# Side-chain replacements in an antibody Fv against an Ensifer DUF982 protein

The target was a DUF982 domain-containing protein from Ensifer: MIYTELIWSTPLHINLPNGKEHTVSSVNEAFALVQDGWPRIDGEQYRQCCLTCRAALNGRAPAAVAREHFIAACLEAGAKLSALSPVPPRVTDGTAFSSQHK

The starting Fv, with heavy (HC) and light (LC) chains each numbered sequentially: VH: EVQLVESGAEVKKPGSSVKVSCKASGGTLDGVTISWVRQAPGQGLEWMGRIIPEVNYIRYAQKFQGRVTITADESTSTAYMELSSLRSEDTAVYYCARTEFDLPPHVMDYWGQGTTVTVSS VL: QSALTQPASVSGSLGQSVTISCTGTSSDVEYYNYVSWYQQHPGKAPNLMIYDTNRQSGVSNRFSGSKSGNTASLTISGLQAEDEADYYCSSFAGNGEVVFGGGTKLTVL

Backbone model:
């Protein structure tokens, strides 16, 4: 299976309430974080983030819109955020994702 | 409205594989998570993994990594779980369970009836 | 052993209240502290009763969920004979996997 990562030109640095830090550079990375043990899973912004990231991965929403919803989910969860300077393009490595189109 | 109907009971020999199906009757797999949970006789519930069929996002429990394969066929609205290299301790009831897309994955609000898999020589 | 610890059994008389606890490691429970509760009668699939502190639609208001620190609790008031079942809690382990507690058998005396 082959997938295309939906990369944001400006990555996000987040600091979760448990002290763990992440640099999130793509819709794919954001989706994995919200699907795999997100700190606040009963909130409206969590739900909207899951919905919009999934829509973007299906080509039905822009990656930038998913980024905005992920920011809102982070704020809802009490994470601290900062935007980083754009990073050079990187080589995509394999993750748990696979892309299937219908 | 939507029901999860699992395939019938199976008797398997050690070392073989089993593939259990879970069909969403009266609906689709769009917007849901399908988890697989097993229960050995007289024992508790054990989560095996999940799939989000719409985006083919799959997560396996580490205990089953390498032996379990979870797939879905959206054209038939059916999810599958295949467990290989069967041993007697894999004798259990295997459930599929649904989570609506806007709920967390441990909130399984609808369950199939269960498929009994017996592993014996 | 499960990352979520439940007592093996609890009992109560008709009309009384019982509480079933579900305890994780302090760091894991606080990070992944949204617990769901399932009821399972013999020979049947589990049935979702509570997620976090919210009752599933159609579940009697005799069932309530609460949490404090690293422990979630299911309280059943006004015990009835049909409440006799196995009860499981579920949440996330530290690696983001879904985990179940070991289960609690409720006996109604």
């Amino acid at each position: 299976m082959i997938y295309t990562e939906l990369i944001w030109s400006t990555p996000l640095h987040i600091n979760l309430p448990n002290g763990k830090e992440h640099t999130v550079s793509s819709v794919n990375e954001a989706f994995a974080l919200v699907q795999d043990g997100w700190p606040r899973i009963d909130g409206e912004q969590y739900r909207q983030c899951c919905l919009t990231c999934r829509a973007a991965l299906n080509g039905r929403a822009p990656a930038a819109v998913a980024r905005e919803h992920f920011i809102a989910a982070c704020l809802e969860a009490g994470a601290k955020l900062s935007a980083l300077s754009p990073v050079p393009p990187r080589v995509t490595d394999g993750t748990a994702f696979s892309s299937q189109h219908k | 409205e939507v029901q999860l109907v699992e395939s019938g009971a199976e008797v398997k020999k050690p070392g073989s594989s089993v593939k259990v199906s879970c069909k969403a009757s009266g609906g689709t797999l769009d917007g849901v998570t399908i988890s697989w949970v097993r229960q050995a006789p007289g024992q508790g519930l054990e989560w095996m993994g999940r799939i989000i069929p719409e985006v083919n996002y799959i997560r396996y429990a580490q205990k089953f990594q390498g032996r379990v394969t979870i797939t879905a066929d959206e054209s038939t609205s059916t999810a599958y779980m295949e467990l290989s290299s069967l041993r007697s301790e894999d004798t259990a009831v295997y459930y599929c369970a649904r989570t609506e897309f806007d709920l967390p994955p441990h909130v399984m609000d609808y369950w199939g009836q269960g498929t009994t898999v017996t592993v014996s020589s | 052993q499960s990352a979520l610890t439940q007592p093996a059994s609890v009992s109560g008389s008709l009309g009384q209240s019982v509480t079933i606890s579900c305890t994780g490691t302090s760091s894991d429970v606080e990070y992944y502290n949204y617990v769901s509760w399932y009821q399972q009668h013999p020979g049947k699939a589990p049935n979702l009763m509570i997620y976090d502190t919210n009752r599933q639609s159609g579940v009697s208001n005799r069932f309530s969920g609460s949490k404090s620190g690293n422990t979630a609790s299911l309280t059943i008031s006004g015990l009835q004979a049909e409440d006799e079942a196995d009860y499981y809690c579920s949440s996330f382990a530290g690696n983001g996997e879904v985990v179940f507690g070991g289960g609690t058998k409720l006996t109604v005396l």

All structures were computed, and the effect of each replacement was inferred from prediction rather than measured.

## Step 1: HC V55Y+Y57F

The predicted effect of HC V55Y+Y57F was strongly negative. In CDR-H2, HC V55 had rested against target F31 and L57, while HC Y57 had met target F31 and Q35 and hydrogen-bonded to target D36. The variant could not be placed reliably. Crowding at HC 55 or loss of the hydroxyl at HC 57 may have been responsible. The starting design remained the incumbent, the best so far.

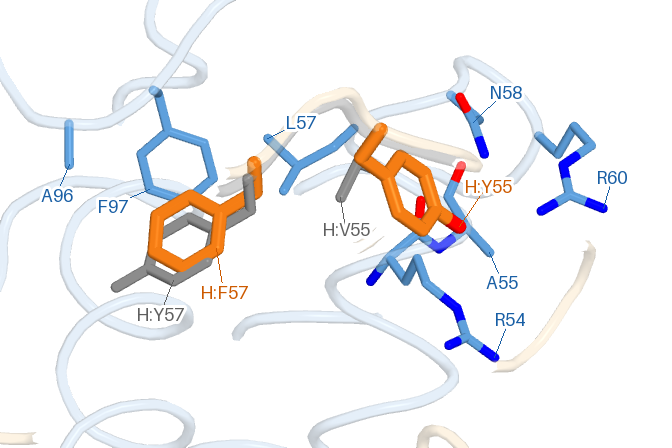
HC V55Y+Y57F overlaid on the incumbent's pose near target R54, L57 and N58, with old side chains gray, new ones orange and target residues blue. Only one of the repeated predictions is pictured each time, with dashes for its possible hydrogen bonds; the text counts only contacts that most of the models share.

## Step 2: HC F101D+D102Y and LC Y31L+Y34H

These four replacements made a poorer predicted binder. In CDR-H3, HC D101 formed a salt bridge with target R54 as HC E54 lost its own, and HC Y102 touched target R47 without the former charge pairing. In CDR-L1, LC L31 gave up target N18 and P39, while LC H34 held target D42 but lost I41. The losses plausibly outweighed a bridge that had merely changed hands.

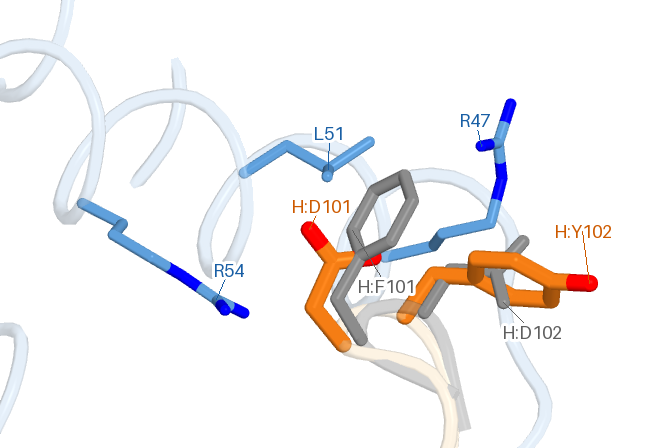
HC F101D+D102Y beside target R47, L51 and R54.

## Step 3: HC F101Y and LC Y31F+Y34F

Exchanging these aromatic residues had a negative predicted effect. A hydroxyl was added to the HC ring that had lain against target L51 and R54, and removed from the LC rings near target N18, P39, I41 and D42. With the resulting pose uncertain, contacts could not explain the decline.

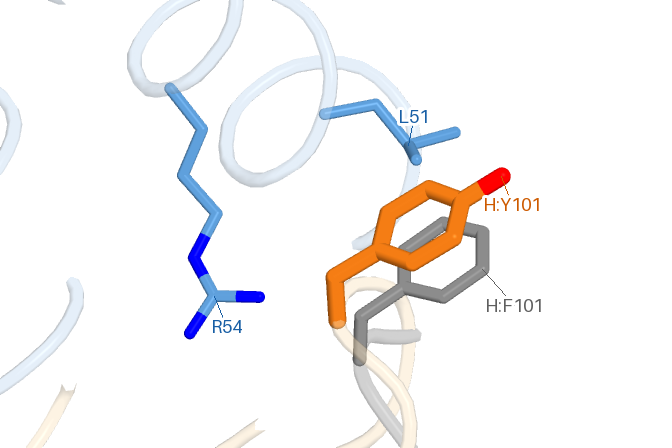
HC F101Y beside target L51 and R54.

## Step 4: HC V107A and LC Y31D+Y32F

This variant was also a poorer predicted binder than the incumbent. HC V107 had made no consistent contact, whereas the LC tyrosines had covered target loop residues N18, G37 and P39. A small charged aspartate may have covered that surface less well, although no dependable pose was available to show it.

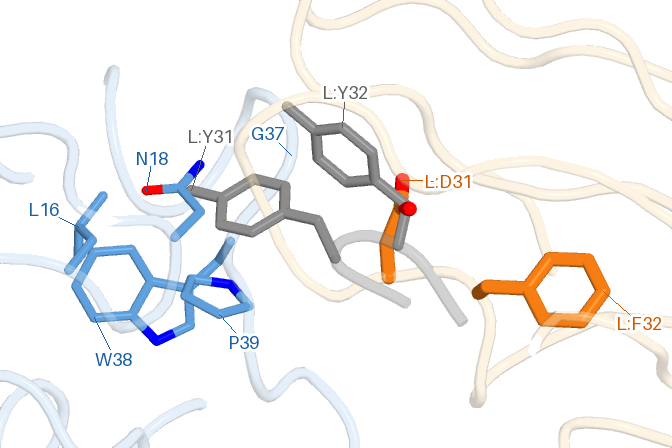
LC Y31D+Y32F overlaid on the incumbent's pose near target N18, G37 and P39.

## Step 5: HC D102E and LC Y32I+G96A

The combination gave a much poorer predicted binder. HC D102 had paired with target R47, LC Y32 had leaned on target G37, and LC G96 in CDR-L3 had grazed target D36 and G37. The variant's placement was unresolved. Since glutamate preserved the charge, its length or the altered LC shapes were the likelier causes.

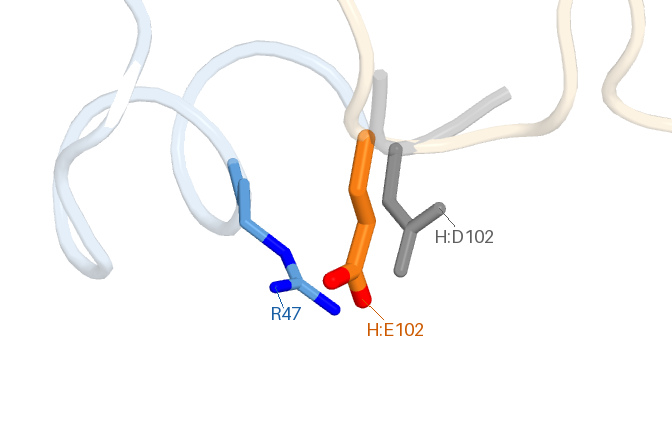
HC D102E overlaid on the incumbent's pose beside target R47.

## Step 6: HC E54D+F101D

For HC E54D+F101D the predicted effect was positive, and both replacements entered the incumbent. HC E54 had reached target R54, N58 and R60, and HC F101 had lain against target L51 and R54. Afterwards, both aspartates formed salt bridges with target R54. An arginine can engage several carboxylates, so convergence from two loops may have compensated for the contacts surrendered. In step 2, HC D101 had lacked this partnership.

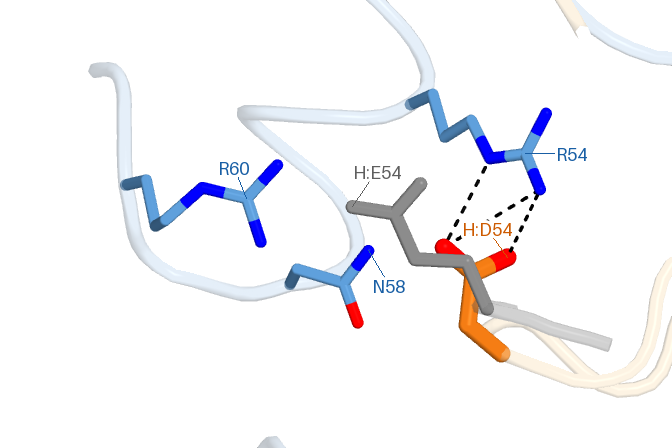
HC E54D beside target R54, N58 and R60.

## Step 7: HC H106K and LC F92E+G94Y

The predicted effect of this set was roughly neutral, so the incumbent stood. HC H106 had only brushed target I41; lysine instead engaged target D36 and the Q35 backbone. LC E92 exchanged ring packing for a hydrogen bond to the target G37 backbone, and LC Y94 reached target N18 and K20. However, the pose moved, separating HC P104 from target I41 and LC Y34 from target D42. Gains and losses apparently cancelled.

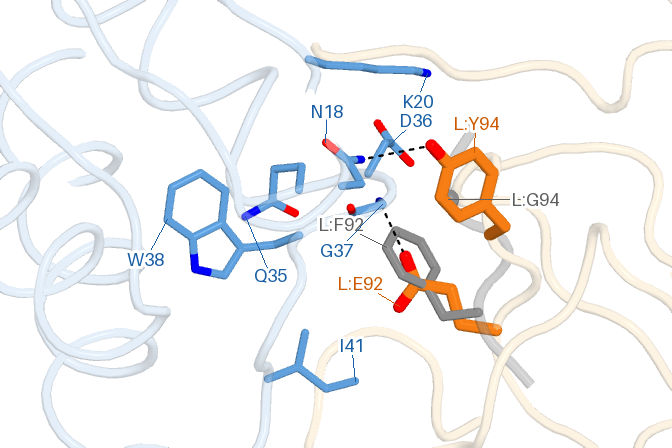
LC F92E+G94Y near target N18, K20, D36 and G37.

## Step 8: HC P104F and LC N33Y

Introducing these two rings had a strongly negative predicted effect. HC P104 had sat against target I41, and LC N33 had hydrogen-bonded to the target P39 backbone. No reliable pose emerged. The larger side chains may not have fitted against this target loop, and removing proline could also have loosened CDR-H3.

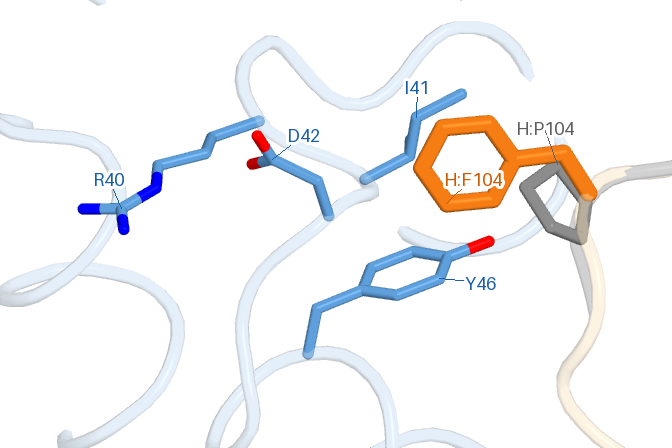
HC P104F overlaid on the incumbent's pose near target I41, D42 and Y46.

## Step 9: HC R50F+D54E+R59N and LC G96P

A far poorer predicted binder resulted from these replacements. HC R50 and HC R59 had both paired with target D36, and HC D54 with target R54. The new arrangement was uncertain, but removing both positive partners of target D36 was a plausible cause. The longer acid, or a proline in place of flexible LC G96, could also have contributed.

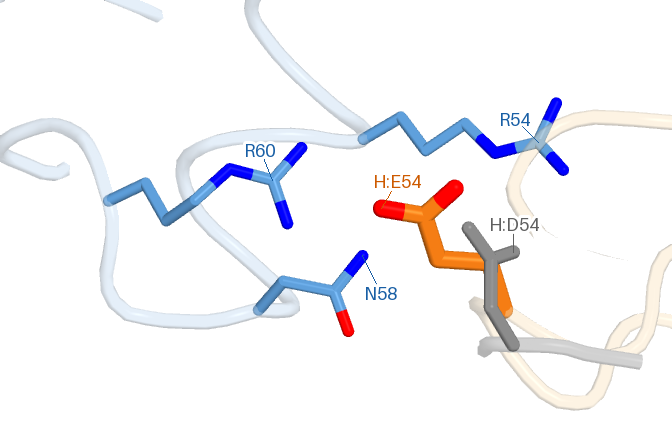
HC D54E overlaid on the incumbent's pose near target R54, N58 and R60.

## Step 10: HC D54S+D101R+P104V and LC G96Y

Here too the predicted effect was strongly negative. Both acids that had paired with target R54 were removed, one for an arginine that would be expected to repel it. The binder also lost the proline beside target I41 and gained bulk near target D36 and G37. Without a trustworthy pose, repulsion remained only one possible explanation.

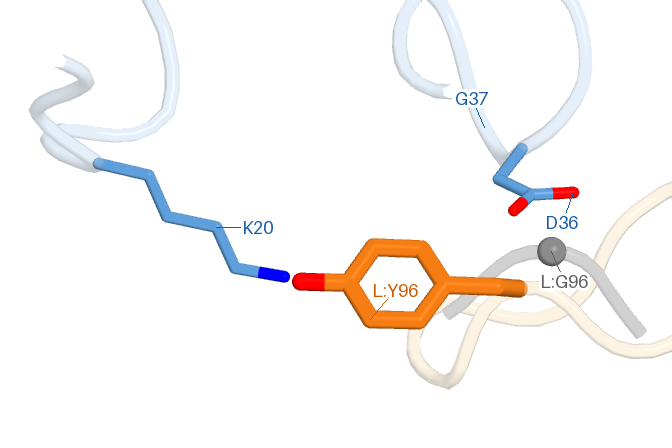
LC G96Y overlaid on the incumbent's pose near target K20, D36 and G37.

## Step 11: HC D101E and LC E30K+Y34V

This variant was a better predicted binder and became the incumbent. HC E101 lay along target L51 and R54, trading the aspartate's salt bridge for packing. LC K30 only skimmed target P39, and LC V34 kept the tyrosine's contacts with target I41 and D42.

As the pose shifted, HC D54 hydrogen-bonded to target N58, HC P104 reached target Y46, and framework residue LC Y51 bonded to the target I41 backbone. HC R50 and HC Y57 lost their polar links to target D36. A closer fit to the helix bearing target Y46 and L51 may have helped, but no single replacement could be credited.

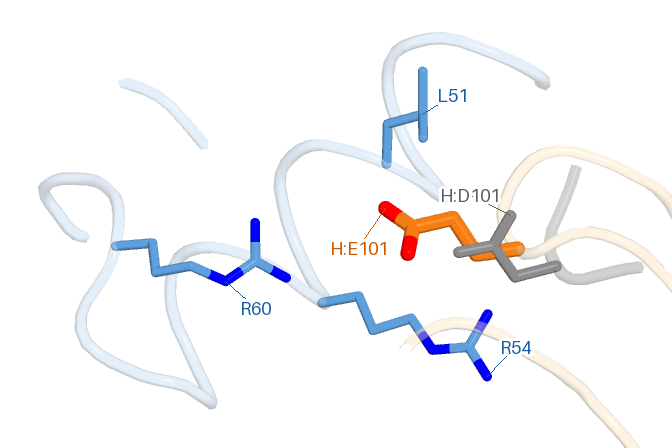
HC D101E beside target L51, R54 and R60.

## Step 12: LC V34Y+G94Y

LC V34Y+G94Y had a negative predicted effect. The restored LC Y34 still met target I41 and D42. LC Y94, replacing a glycine that had hardly reached the target, hydrogen-bonded to target N18 and spread across G37, W38 and P39. Meanwhile, HC P104 lost target Y46 and LC Y51 lost its backbone bond, suggesting that local contact came at the expense of fit elsewhere.

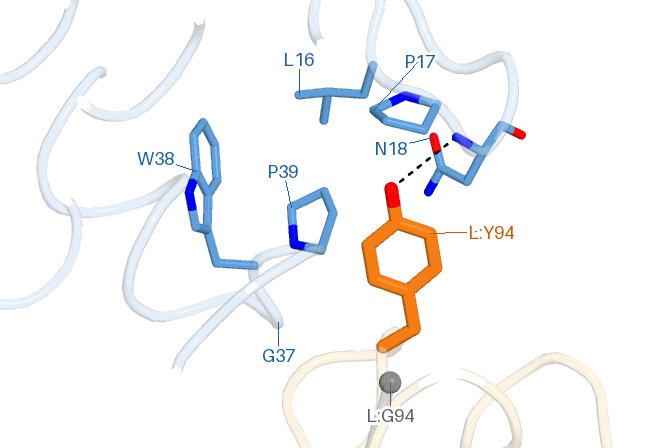
LC G94Y near target N18, G37, W38 and P39.

## Step 13: HC V55F+R59E and LC V34Y+A93H

Together these produced a much poorer predicted binder. HC V55 had fitted against target F31 and L57, HC R59 had paired with target D36, and LC A93 had grazed target G37. The variant had no well-defined placement. An aromatic at HC 55 may have caused crowding, as suspected in step 1, and the charge reversal at HC 59 probably opposed target D36.

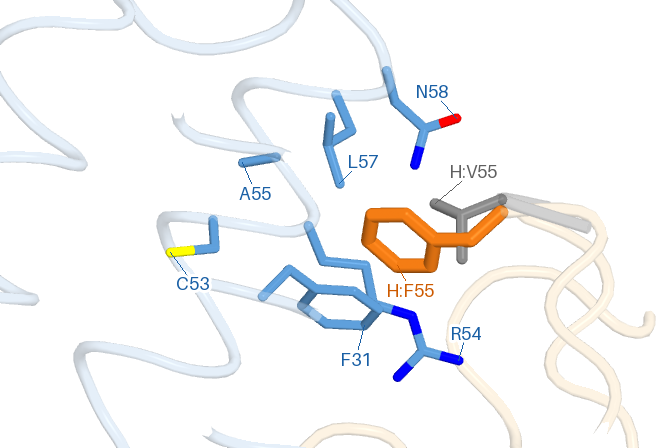
HC V55F overlaid on the incumbent's pose near target F31, R54 and L57.

## Step 14: HC I52T and LC Y31L+Y51E

The predicted effect of this trio was negative. HC T52 lost the isoleucine's packing against target F31 and Q35, and LC F92 lost target G37. LC L31 gained contact with target I41, while LC E51 exchanged a backbone bond for a salt bridge with target R47. Placing a polar side chain near target F31 may have cost more than those gains repaid.

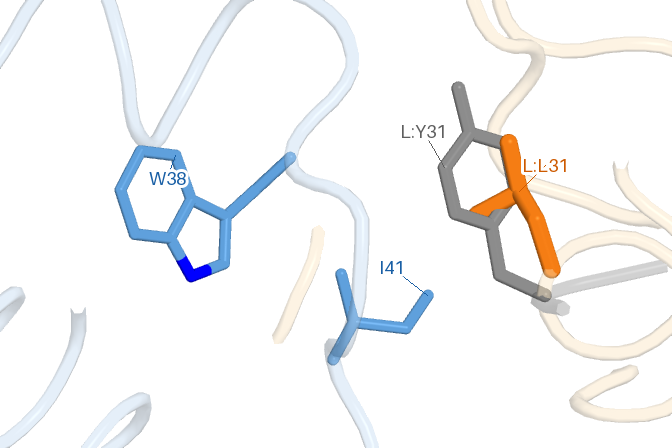
LC Y31L near target W38 and I41, with the incumbent overlaid on the variant's pose.

## Step 15: HC D54E+H106R and LC A93L

This design was a far poorer predicted binder than the incumbent. HC E54 kept the bond to target N58 but moved its salt bridge from target R54 to R60. HC R106 engaged target Q35 and I41, while LC L93 found no lasting partner. Elsewhere, HC D102 lost target R47, and the HC V32 backbone lost its bond to target R54. Disruption at target R47 and R54 seemed the likeliest cost.

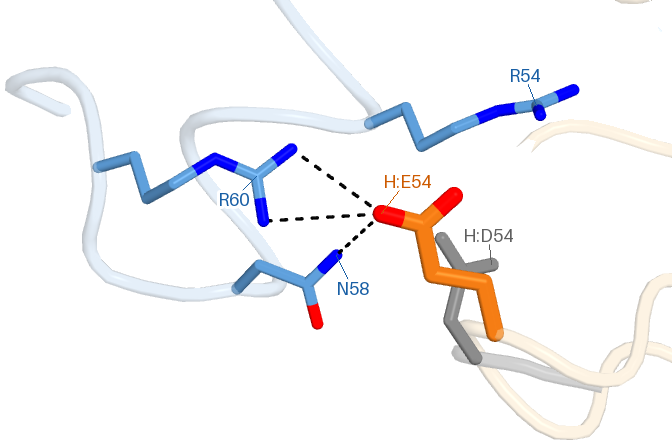
HC D54E beside target R54, N58 and R60.

## Step 16: HC E101D and LC F92R+A93L+G94Y

The four replacements had a negative predicted effect. The shortened HC D101 touched target R54 but no longer L51. LC R92 retained the phenylalanine's contact with target I41 and bonded to the Q35 and W38 backbones. LC Y94 again reached target N18, and LC L93 stayed unengaged. HC I52 lost target Q35, and LC Y51 its backbone bond. The added polar contacts apparently did not offset these losses.

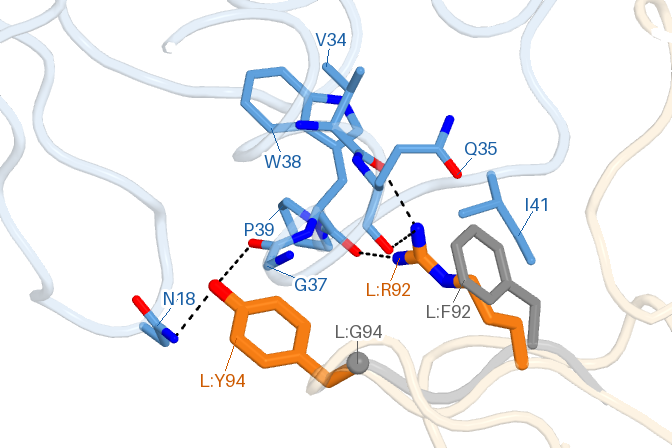
LC F92R+G94Y near target N18, Q35, W38 and I41, with the incumbent overlaid on the variant's pose.

## Step 17: HC G31Q+I52V and LC Y31N+V34Y

The predicted effect was positive, and all four replacements were kept. HC V52 retained target F31, unlike the threonine of step 14, and touched target R54 in place of Q35. HC Q31 in CDR-H1 and LC N31 made only glancing contacts, while LC Y34 kept target I41 and D42.

Although LC Y51 lost its backbone bond, HC Y57 reached target A32, and target R54 gained a salt bridge from HC E101 and a hydrogen bond from the HC D30 backbone. A smaller, still nonpolar residue at HC 52 may have let the loops close around that arginine, but it was never tested alone.

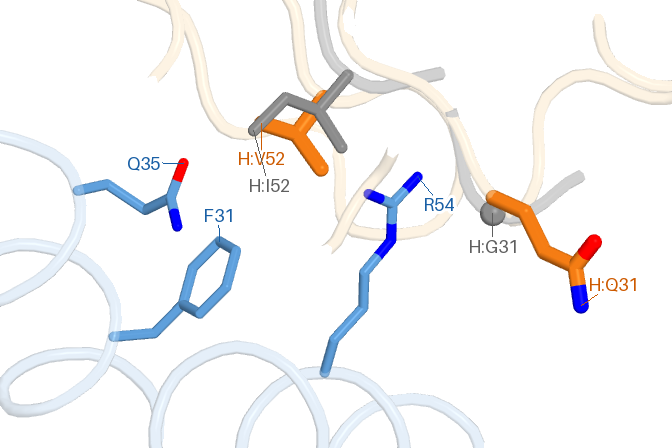
HC G31Q+I52V near target F31, Q35 and R54.

## The resulting design

The best design came from step 17 and was a far better predicted binder than the start, with a confidently modelled interface. It carried HC G31Q+I52V+E54D+F101E and LC E30K+Y31N, accumulated through steps 6, 11 and 17.

Its sequence was: VH: EVQLVESGAEVKKPGSSVKVSCKASGGTLDQVTISWVRQAPGQGLEWMGRIVPDVNYIRYAQKFQGRVTITADESTSTAYMELSSLRSEDTAVYYCARTEEDLPPHVMDYWGQGTTVTVSS VL: QSALTQPASVSGSLGQSVTISCTGTSSDVKNYNYVSWYQQHPGKAPNLMIYDTNRQSGVSNRFSGSKSGNTASLTISGLQAEDEADYYCSSFAGNGEVVFGGGTKLTVL

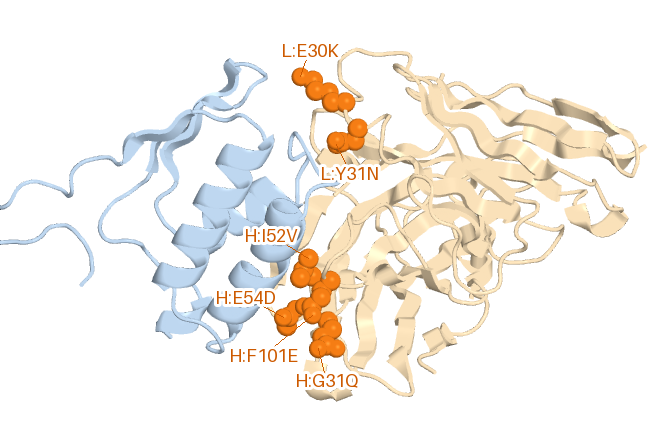
The whole final complex, with the target pale blue, the binder pale orange and side chains differing from the start as orange spheres.

## What the predictions favored

Because replacements always came in groups, preferences at single positions remained inferences. The predictions chiefly favored acids facing the target's helical arginines: a short aspartate at HC 54 and a longer glutamate at HC 101 around target R54, and an aspartate at HC 102 for target R47. Target D36 was complemented by arginines at HC 50 and HC 59 and a tyrosine at HC 57.

Compact nonpolar residues suited the hydrophobic patches, with valines at HC 52 and HC 55 against target F31 and proline at HC 104 against target I41 and Y46. Phenylalanine at LC 92 and either tyrosine or valine at LC 34 completed the packing around target I41.

The predictions disfavored combinations that put rings at HC 55 or HC 104, returned glutamate to HC 54, replaced LC G96, or removed the charged partners of target D36, R47 and R54. Extra contacts from CDR-L3 brought no predicted gain when established packing was lost alongside them.